# Side-chain replacements at the interface of a nanobody and a Rhizobiaceae nucleotide-binding protein

The target is a nucleotide-binding protein from Rhizobiaceae, or possibly one domain of it: MDSIVKAAEPPRSAAPADGIRLEASRDKESGKGVFPRIRASSPVADRYEPIMLSPEATIYSFTVIHPNPKSGLKPFALVYADFAEDVRVFGRLALAEGERPRIGAPVRVTTAPDATDVNKDYLFVVAEENVQ

The starting binder is a nanobody (VHH) of 121 residues: QVQLQESGGGLVQAGGSLRLSCAASRSISSFSALNWYRQPPGMQRELVATILNGRVTMYADSVKGRFTISRDRARNTVYLQMNSLKPEDTGVYYCNARRDSARRNRFYDYWGQGTQVTVSS

Predicted structure:
């Protein structure tokens, strides 16, 4: 994707939660959230309203996958992450060298550079200790 | 307005090393991803290495163990150390930076002009 930057538009103001957001739905009757967003073509679409999840969540549970050392792949975590909108999302947590996941740790939603659909191609990264 | 300028390309024999640099006109800490892509002759551009959110490095399978991406925040520069170069590593290498925007829920990509790397057999 070879695109020119939109005319140097400064950030208008600091948003409380910068970053890419996952798209979910809320059941109008129960108030419970579901991810991914219920498609408009679904026979139950009228029961739901679309919501945008916070860009950060907290780790509810995780497991760490250690690929075969010969593969050259680094360990990664699979997590369930809880969003403030009362939605739990499963996804991969990309780990920095030596980083270990922790239940209750904050994570941010991001995507790999070649991602085309945030709701399918999202990744989590640890959000604490501001990345500099 | 972000400007990225690559340097460090050139001709090298197979088995040799090169270090590419990418100088940015804005703080590299503001990007969600810092990337190197390459375009081999007659082929599509491909992702080679990334630093995701300043923390996580990822590499294409074809370069793992040979290439290392890094950054120097004080110099606003991203590097690609390329060791054990092979003829198939020949191509134009592009620096790319991505910024996520919550306001529009989209990505913005910034590209350098590219630097040629040629690996002779």
């Amino acid at each position: 994707m070879d695109s020119i930057v939109k005319a140097a538009e400064p950030p208008r103001s600091a948003a409380p939660a910068d970053g890419i957001r996952l798209e979910a739905s809320r059941d109008k009757e129960s108030g419970k959230g579901v991810f991914p967003r219920i498609r408009a073509s679904s026979p139950v679409a009228d029961r739901y309203e679309p919501i945008m999840l916070s860009p950060e969540a907290t780790i509810y549970s995780f497991t760490v996958i250690h690929p075969n050392p010969k593969s050259g792949l680094k360990p990664f975590a699979l997590v369930y992450a809880d969003f403030a909108e009362d939605v739990r999302v499963f996804g991969r947590l990309a780990l920095a060298e030596g980083e270990r996941p922790r239940i209750g740790a904050p994570v941010r939603v991001t995507t790999a550079p070649d991602a085309t659909d945030v709701n399918k191609d999202y990744l989590f990264v640890v959000a604490e200790e501001n990345v500099q | 307005q972000v400007q990225l300028q690559e340097s460090g390309g050139g001709l090298v024999q197979a088995g040799g090393s090169l270090r590419l640099s990418c100088a940015a006109s804005r703080s590299i800490s503001s990007f969600s991803a810092l990337n190197w892509y390459r375009q081999p002759p007659g082929m599509q551009r491909e992702l080679v290495a990334t630093i995701l959110n300043g923390r996580v490095t990822m590499y294409a399978d074809s370069v793992k163990g040979r290439f290392t991406i890094s950054r120097d925040r004080a110099r606003n520069t991203v590097y690609l150390q390329m060791n054990s170069l092979k003829p198939e590593d020949t191509g134009v290498y592009y620096c790319n930076a991505r910024r996520d925007s919550a306001r529009r829920n989209r990505f913005y990509d910034y590209w350098g002009q590219g630097t040629q790397v040629t690996v002779s057999s």

Residues are numbered sequentially along each chain, without an antibody numbering scheme. The site combines target strands, which carry Thr110, Thr111 and Val125, with loops around Gly19, Ala94 to Glu99, and Pro113. Initially, the binder's CDR2 lies against target Ala94 to Ala96, Thr110 and Val125, while CDR3 reaches target Asp18 to Arg21 and Thr111 to Pro113.

All structures and changes in binding described here come from computation rather than experiment. Each mutant carries one or two replacements in the working design, meaning the best binder so far, and is compared with it.

## 1. Ser29 to Thr and Arg55 to Trp

In the binder, Ser29 of CDR1 grazes target Gln132, while Arg55 of CDR2 forms a salt bridge with target Glu99 and rests against Val131. With threonine and tryptophan in their places, computed binding goes down, and the mutant cannot be placed reliably on the target. Tryptophan cannot make the salt bridge, which is a plausible cause, although the effects of the two replacements are not separated.

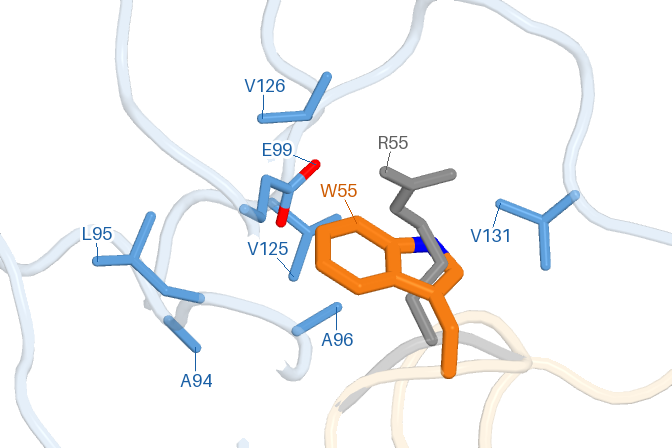
Arg55 to Trp is laid onto the earlier pose near target Glu99 and Val131, with the old side chain in gray, the new one in orange and target residues in blue. In every panel, a dashed line is a polar contact in that particular model; the description keeps to bonds found in a majority of the models.

## 2. Val56 to Glu

Val56 of CDR2 sits against target Ala94, Leu95 and Ala96. Replacing it with glutamate sends computed binding sharply down, leaving no dependable model of the complex. This nonpolar patch probably offers a carboxylate nothing to compensate for the water it must shed.

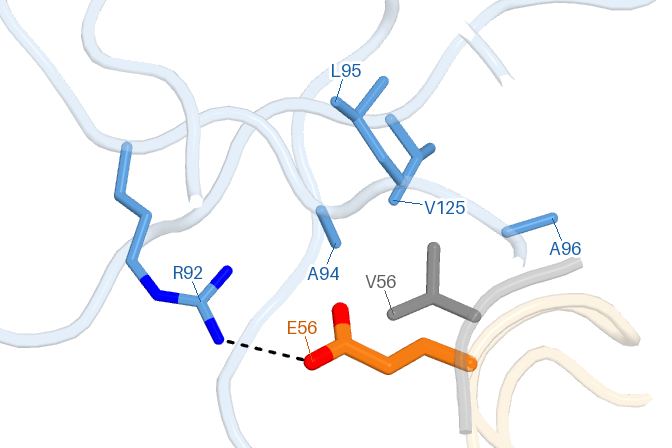
Val56 to Glu is shown beside target Ala94, Leu95, Ala96 and Val125.

## 3. Arg55 to Tyr and Tyr110 to Asp

This mutant replaces binder Arg55, the partner of target Glu99, together with Tyr110 of CDR3, which has no lasting contact with the target. Computed binding goes down, and the binding geometry is uncertain. Both aromatic replacements at position 55 accompany a decline, suggesting that the positive charge matters, but neither is tested alone.

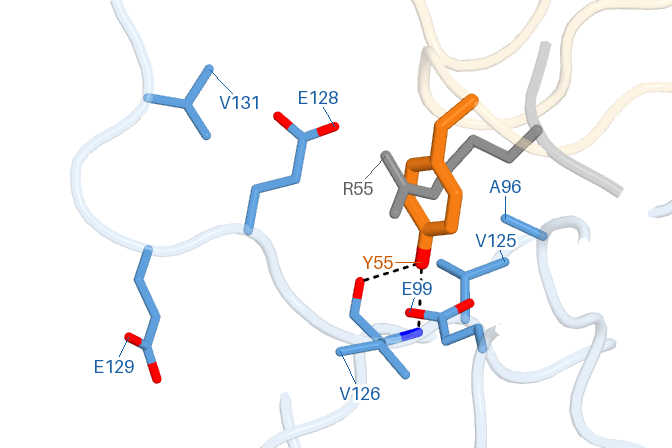
Arg55 to Tyr appears with target Glu99, Glu128, Glu129 and Val131.

## 4. Val56 to Ile

Isoleucine adds one carbon to binder Val56, which faces target Ala94 to Ala96. Computed binding goes up, and this mutant becomes the working design.

Ile56 keeps those contacts and also reaches target Val125, so it may fill the nonpolar patch more fully in this setting. Elsewhere, binder Arg55 gains a hydrogen bond to the backbone of target Val126, and binder Phe107 meets target Ala115. Binder Asn53, Arg55 and Ala102 give up packing against target Val125, Val131 and Gly19, respectively.

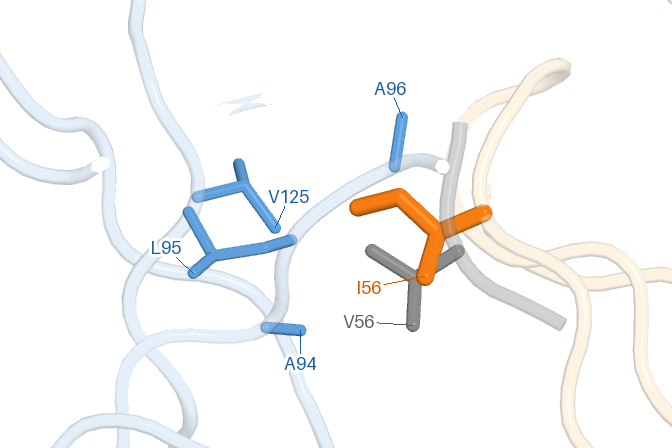
Val56 to Ile is drawn with target Ala94, Leu95, Ala96 and Val125.

## 5. Thr50 to Leu

Thr50 of CDR2 lies against the ring of target Pro113. With leucine here, computed binding goes down. Leu50 still touches the proline, but the binder shifts. Its Leu47 loses target Pro113, its Leu52 loses target Thr110, and its Arg98 loses a hydrogen bond to the backbone of target Ala112, although binder Asn53 regains target Val125. The larger side chain seems to push its neighbours away from their partners.

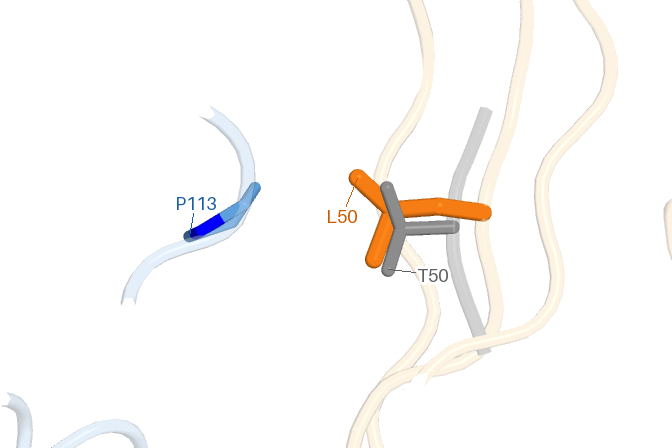
Thr50 to Leu is shown next to target Pro113.

## 6. Asn53 to Phe and Arg104 to Glu

In the working design, Asn53 of CDR2 only brushes target Arg108, Thr110 and Val125, and Arg104 of CDR3 has no consistent partner. Together the replacements bring computed binding up, and both are carried forward.

Phe53 packs against target Ala17, Thr110 and Val125, whereas Glu104 makes no stable contact. New backbone hydrogen bonds link binder Ser29 to target Ala17, and binder Ala102 to target Asp18 and Gly19. An aromatic ring covering surface that asparagine scarcely reaches is an attractive explanation, but the charge reversal at position 104 may also contribute.

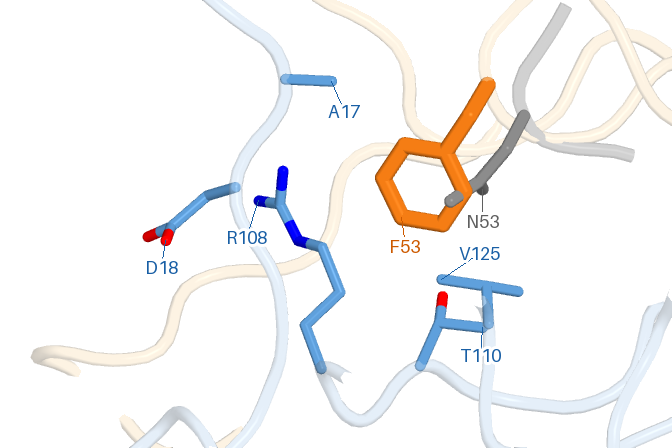
Asn53 to Phe appears among target Ala17, Arg108, Thr110 and Val125.

## 7. Ser101 to Leu

Ser101 of CDR3 makes glancing contact with target Asp18 and Gly19. Computed binding goes down when it becomes leucine. The new side chain merely skims target Ala15, Gly19 and Ile20, and the pose shifts. Binder Ser29 loses its bond to target Ala17, while binder Arg55 gains a salt bridge with target Glu128. The added bulk apparently disturbs the fit without finding a pocket.

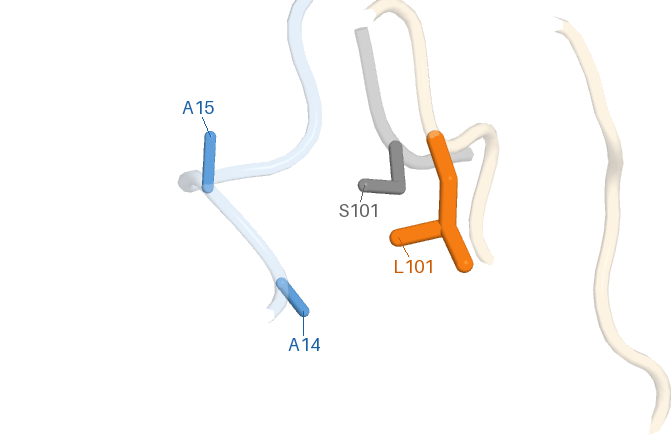
Ser101 to Leu is shown near target Ala14 and Ala15, with the old binder laid onto the new pose.

## 8. Thr50 to Ser

Serine keeps the hydroxyl of binder Thr50, which rests on target Pro113, but lacks its methyl group. The replacement takes computed binding down. Ser50 hardly reaches the proline, and binder Asn105 loses its hydrogen bond to the backbone of target Arg21. Since leucine is also unfavorable, the position appears to need a side chain of about threonine's size and shape.

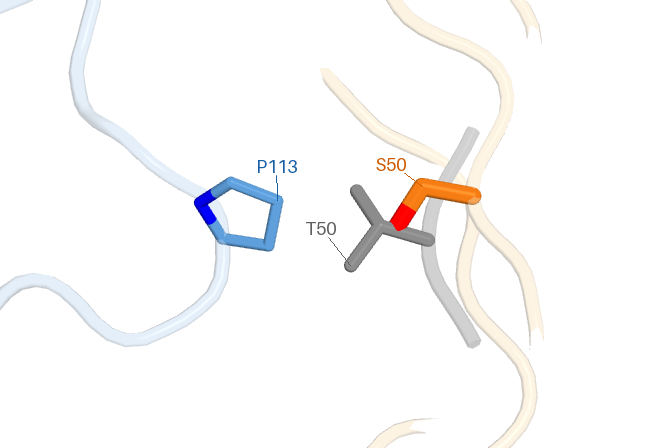
Thr50 to Ser is drawn beside target Pro113.

## 9. Asp100 to Glu

Asp100 of CDR3 lies against target Gly19 and Ile20 and hydrogen-bonds to Thr110 and Thr111. Lengthening it to glutamate moves computed binding up, giving a new working design.

Glu100 retains both hydrogen bonds, adds one to the backbone of target Thr111, and packs against Gly19 and Thr110. The extra methylene probably lets the carboxylate reach the strand's backbone amide. Binder Arg55 also gains a salt bridge with target Glu128, while binder Phe107 leaves target Ala115.

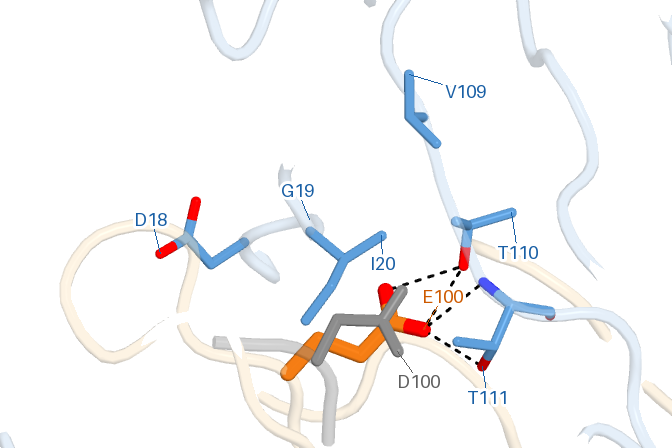
Asp100 to Glu is shown with target Gly19, Ile20, Thr110 and Thr111.

## 10. Glu104 to Gly

Glu104 of CDR3 has no persistent contact with the target. When glycine replaces it, computed binding goes down. Gly104 has no partner either, so direct contacts do not explain the result.

The pose shifts, breaking the bonds from binder Ser29 to target Ala17 and from binder Asn105 to target Glu23. Binder Arg98, Glu100 and Phe107 pick up contacts with target Ala115, Ile20 and Thr116, respectively. Glycine may make CDR3 too flexible to hold its earlier shape.

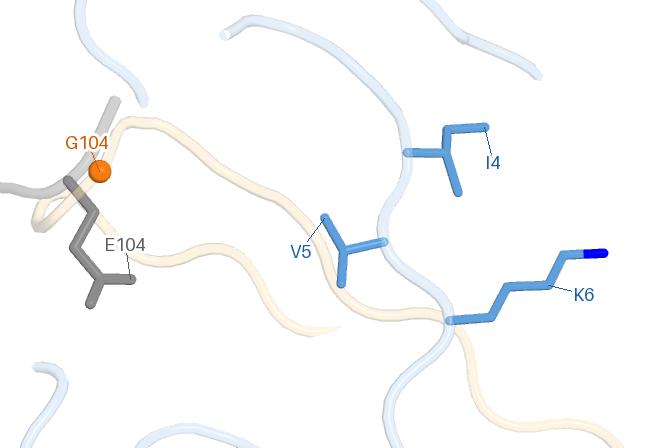
Glu104 to Gly appears with target Ile4, Val5 and Lys6.

## 11. Ile56 to Val

This replacement restores the original valine at binder position 56, where isoleucine touches target Ala94 to Ala96 and Val125. Computed binding is essentially unchanged, and the working design keeps Ile56. Valine loses only the Val125 contact. The extra carbon may matter less now that binder Phe53 also covers that target residue.

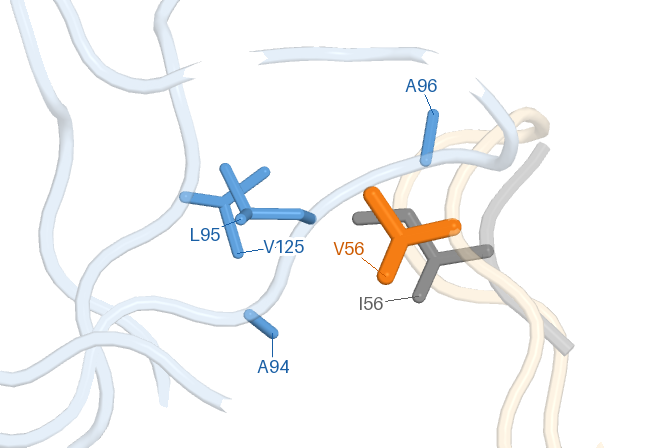
Ile56 to Val is drawn beside target Ala94, Leu95, Ala96 and Val125.

## 12. Arg98 to Tyr

Arg98 of CDR3 hydrogen-bonds to target Thr111 and to the backbone of Ala112 and Pro113. With tyrosine, computed binding goes far down, and no trustworthy pose emerges. Arginine's guanidinium group can donate hydrogen bonds to several oxygens at once, an arrangement that a rigid ring with one hydroxyl is unlikely to reproduce.

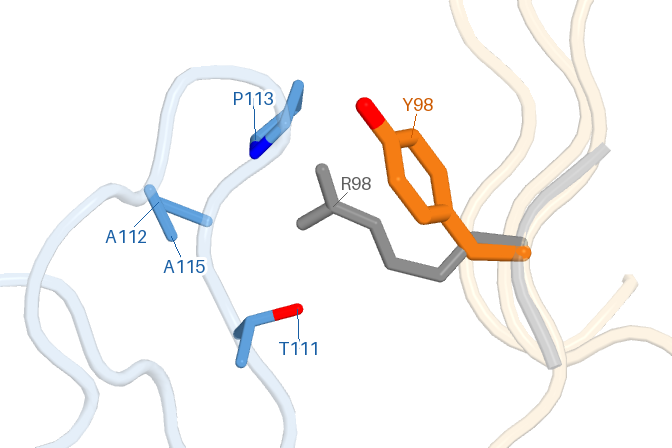
Arg98 to Tyr is laid onto the earlier pose near target Thr111, Ala112 and Pro113.

## 13. Glu100 to Phe

Binder Glu100, here replaced by phenylalanine, touches target Gly19 and hydrogen-bonds to Thr110 and Thr111. Computed binding goes down steeply, and the mutant's position on the target is unresolved. The ring cannot make those hydrogen bonds and may be too bulky for the space between the target's loop and strand.

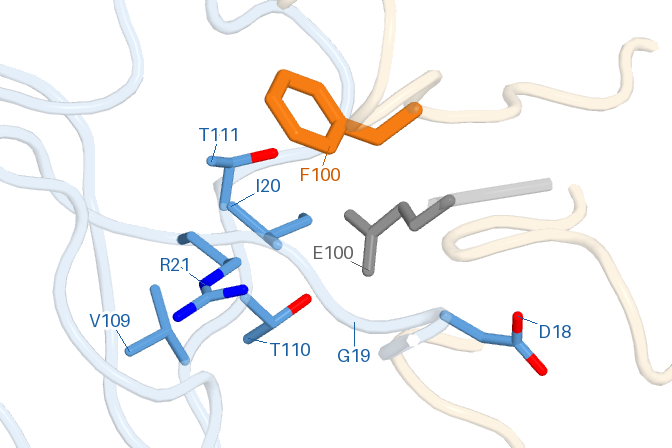
Glu100 to Phe is shown among target Gly19, Ile20, Thr110 and Thr111.

## 14. Arg98 to Asn and Glu104 to Met

Two CDR3 residues change: Arg98, which bonds to target Thr111 through Pro113, and Glu104, which has no regular partner. Computed binding goes down by a wide margin, with no reliable geometry to inspect. Asparagine is probably too short to make arginine's bonds, though an effect of Met104 cannot be excluded.

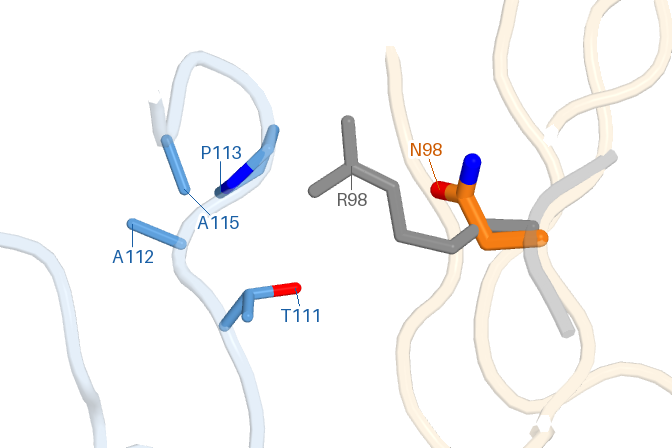
Arg98 to Asn is laid onto the earlier pose beside target Thr111, Ala112 and Pro113.

## 15. Ser29 to Asp

Ser29 of CDR1 shares a backbone hydrogen bond with target Ala17. Aspartate leaves computed binding about level, and the working design retains serine. Asp29 only grazes target Ala15 to Ala17, and binder Lys64 comes near the like-charged target Lys74. The backbone bond thus seems dispensable, so its loss alone probably does not explain mutants 7 and 10.

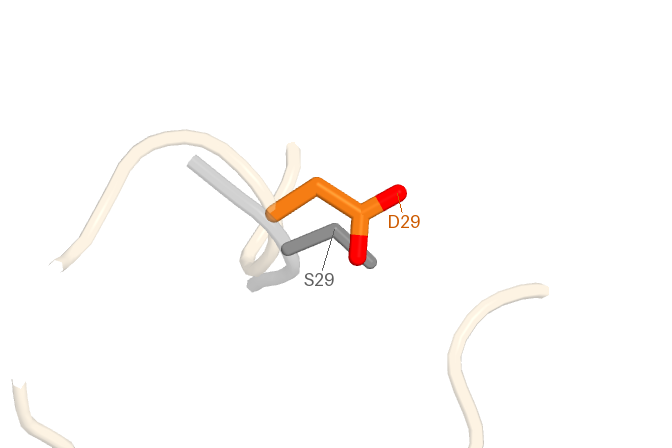
Ser29 to Asp is shown with no target residue close enough to be drawn.

## 16. Arg98 to Gln and Glu100 to Thr

Binder Arg98 and Glu100 together form hydrogen bonds along target Thr110 to Pro113. Replacing them with glutamine and threonine drives computed binding far down. The binder adopts a different pose, in which Gln98 has no sustained contact and Thr100 packs against and hydrogen-bonds to target Arg108. These shorter, neutral side chains apparently cannot maintain the original network, although their separate shares in the loss are unknown.

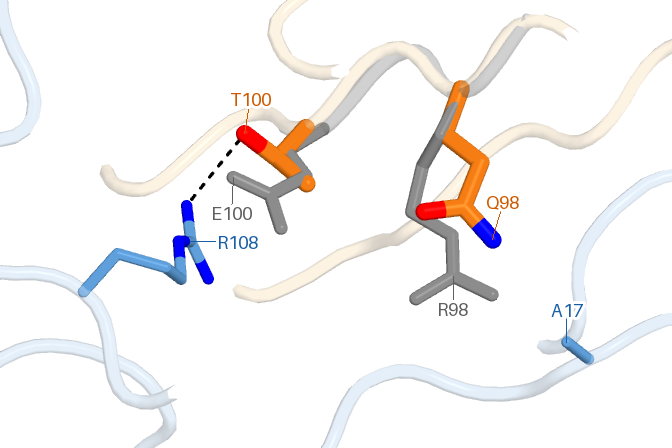
Arg98 to Gln and Glu100 to Thr appear near target Ala17 and Arg108, with the old binder laid onto the new pose.

## The final design and the target's preferences

The best design overall is mutant 9: QVQLQESGGGLVQAGGSLRLSCAASRSISSFSALNWYRQPPGMQRELVATILFGRITMYADSVKGRFTISRDRARNTVYLQMNSLKPEDTGVYYCNARRESARENRFYDYWGQGTQVTVSS

It carries Asn53 to Phe, Val56 to Ile, Asp100 to Glu and Arg104 to Glu. Its computed binding is far above that of the starting binder, and its interface is predicted with moderate confidence.

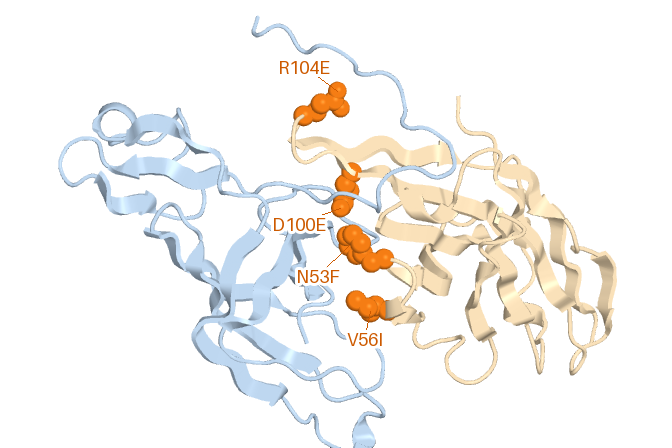
The whole final complex shows the target in pale blue and the binder in pale orange, with side chains that differ from the start as orange spheres.

Above all, the predictions favor long, charged, hydrogen-bonding side chains in CDR3 facing target Thr110 to Pro113: arginine at binder position 98 and glutamate, in preference to aspartate, at 100. In CDR2, they favor isoleucine or valine at 56 against target Ala94 to Ala96, and threonine at 50 against target Pro113. Binder Phe53 over target Thr110 and Val125, and binder Arg55 beside target Glu99 and Glu128, also appear favorable, although that evidence comes from paired replacements.

The predictions weigh most heavily against aromatic residues at binder positions 98 and 100, shorter neutral residues there (tested only in double mutants), and a negative charge at 56. They also disfavor leucine or serine at 50, leucine at 101, and glycine at 104, where a side chain may support the loop without touching the target.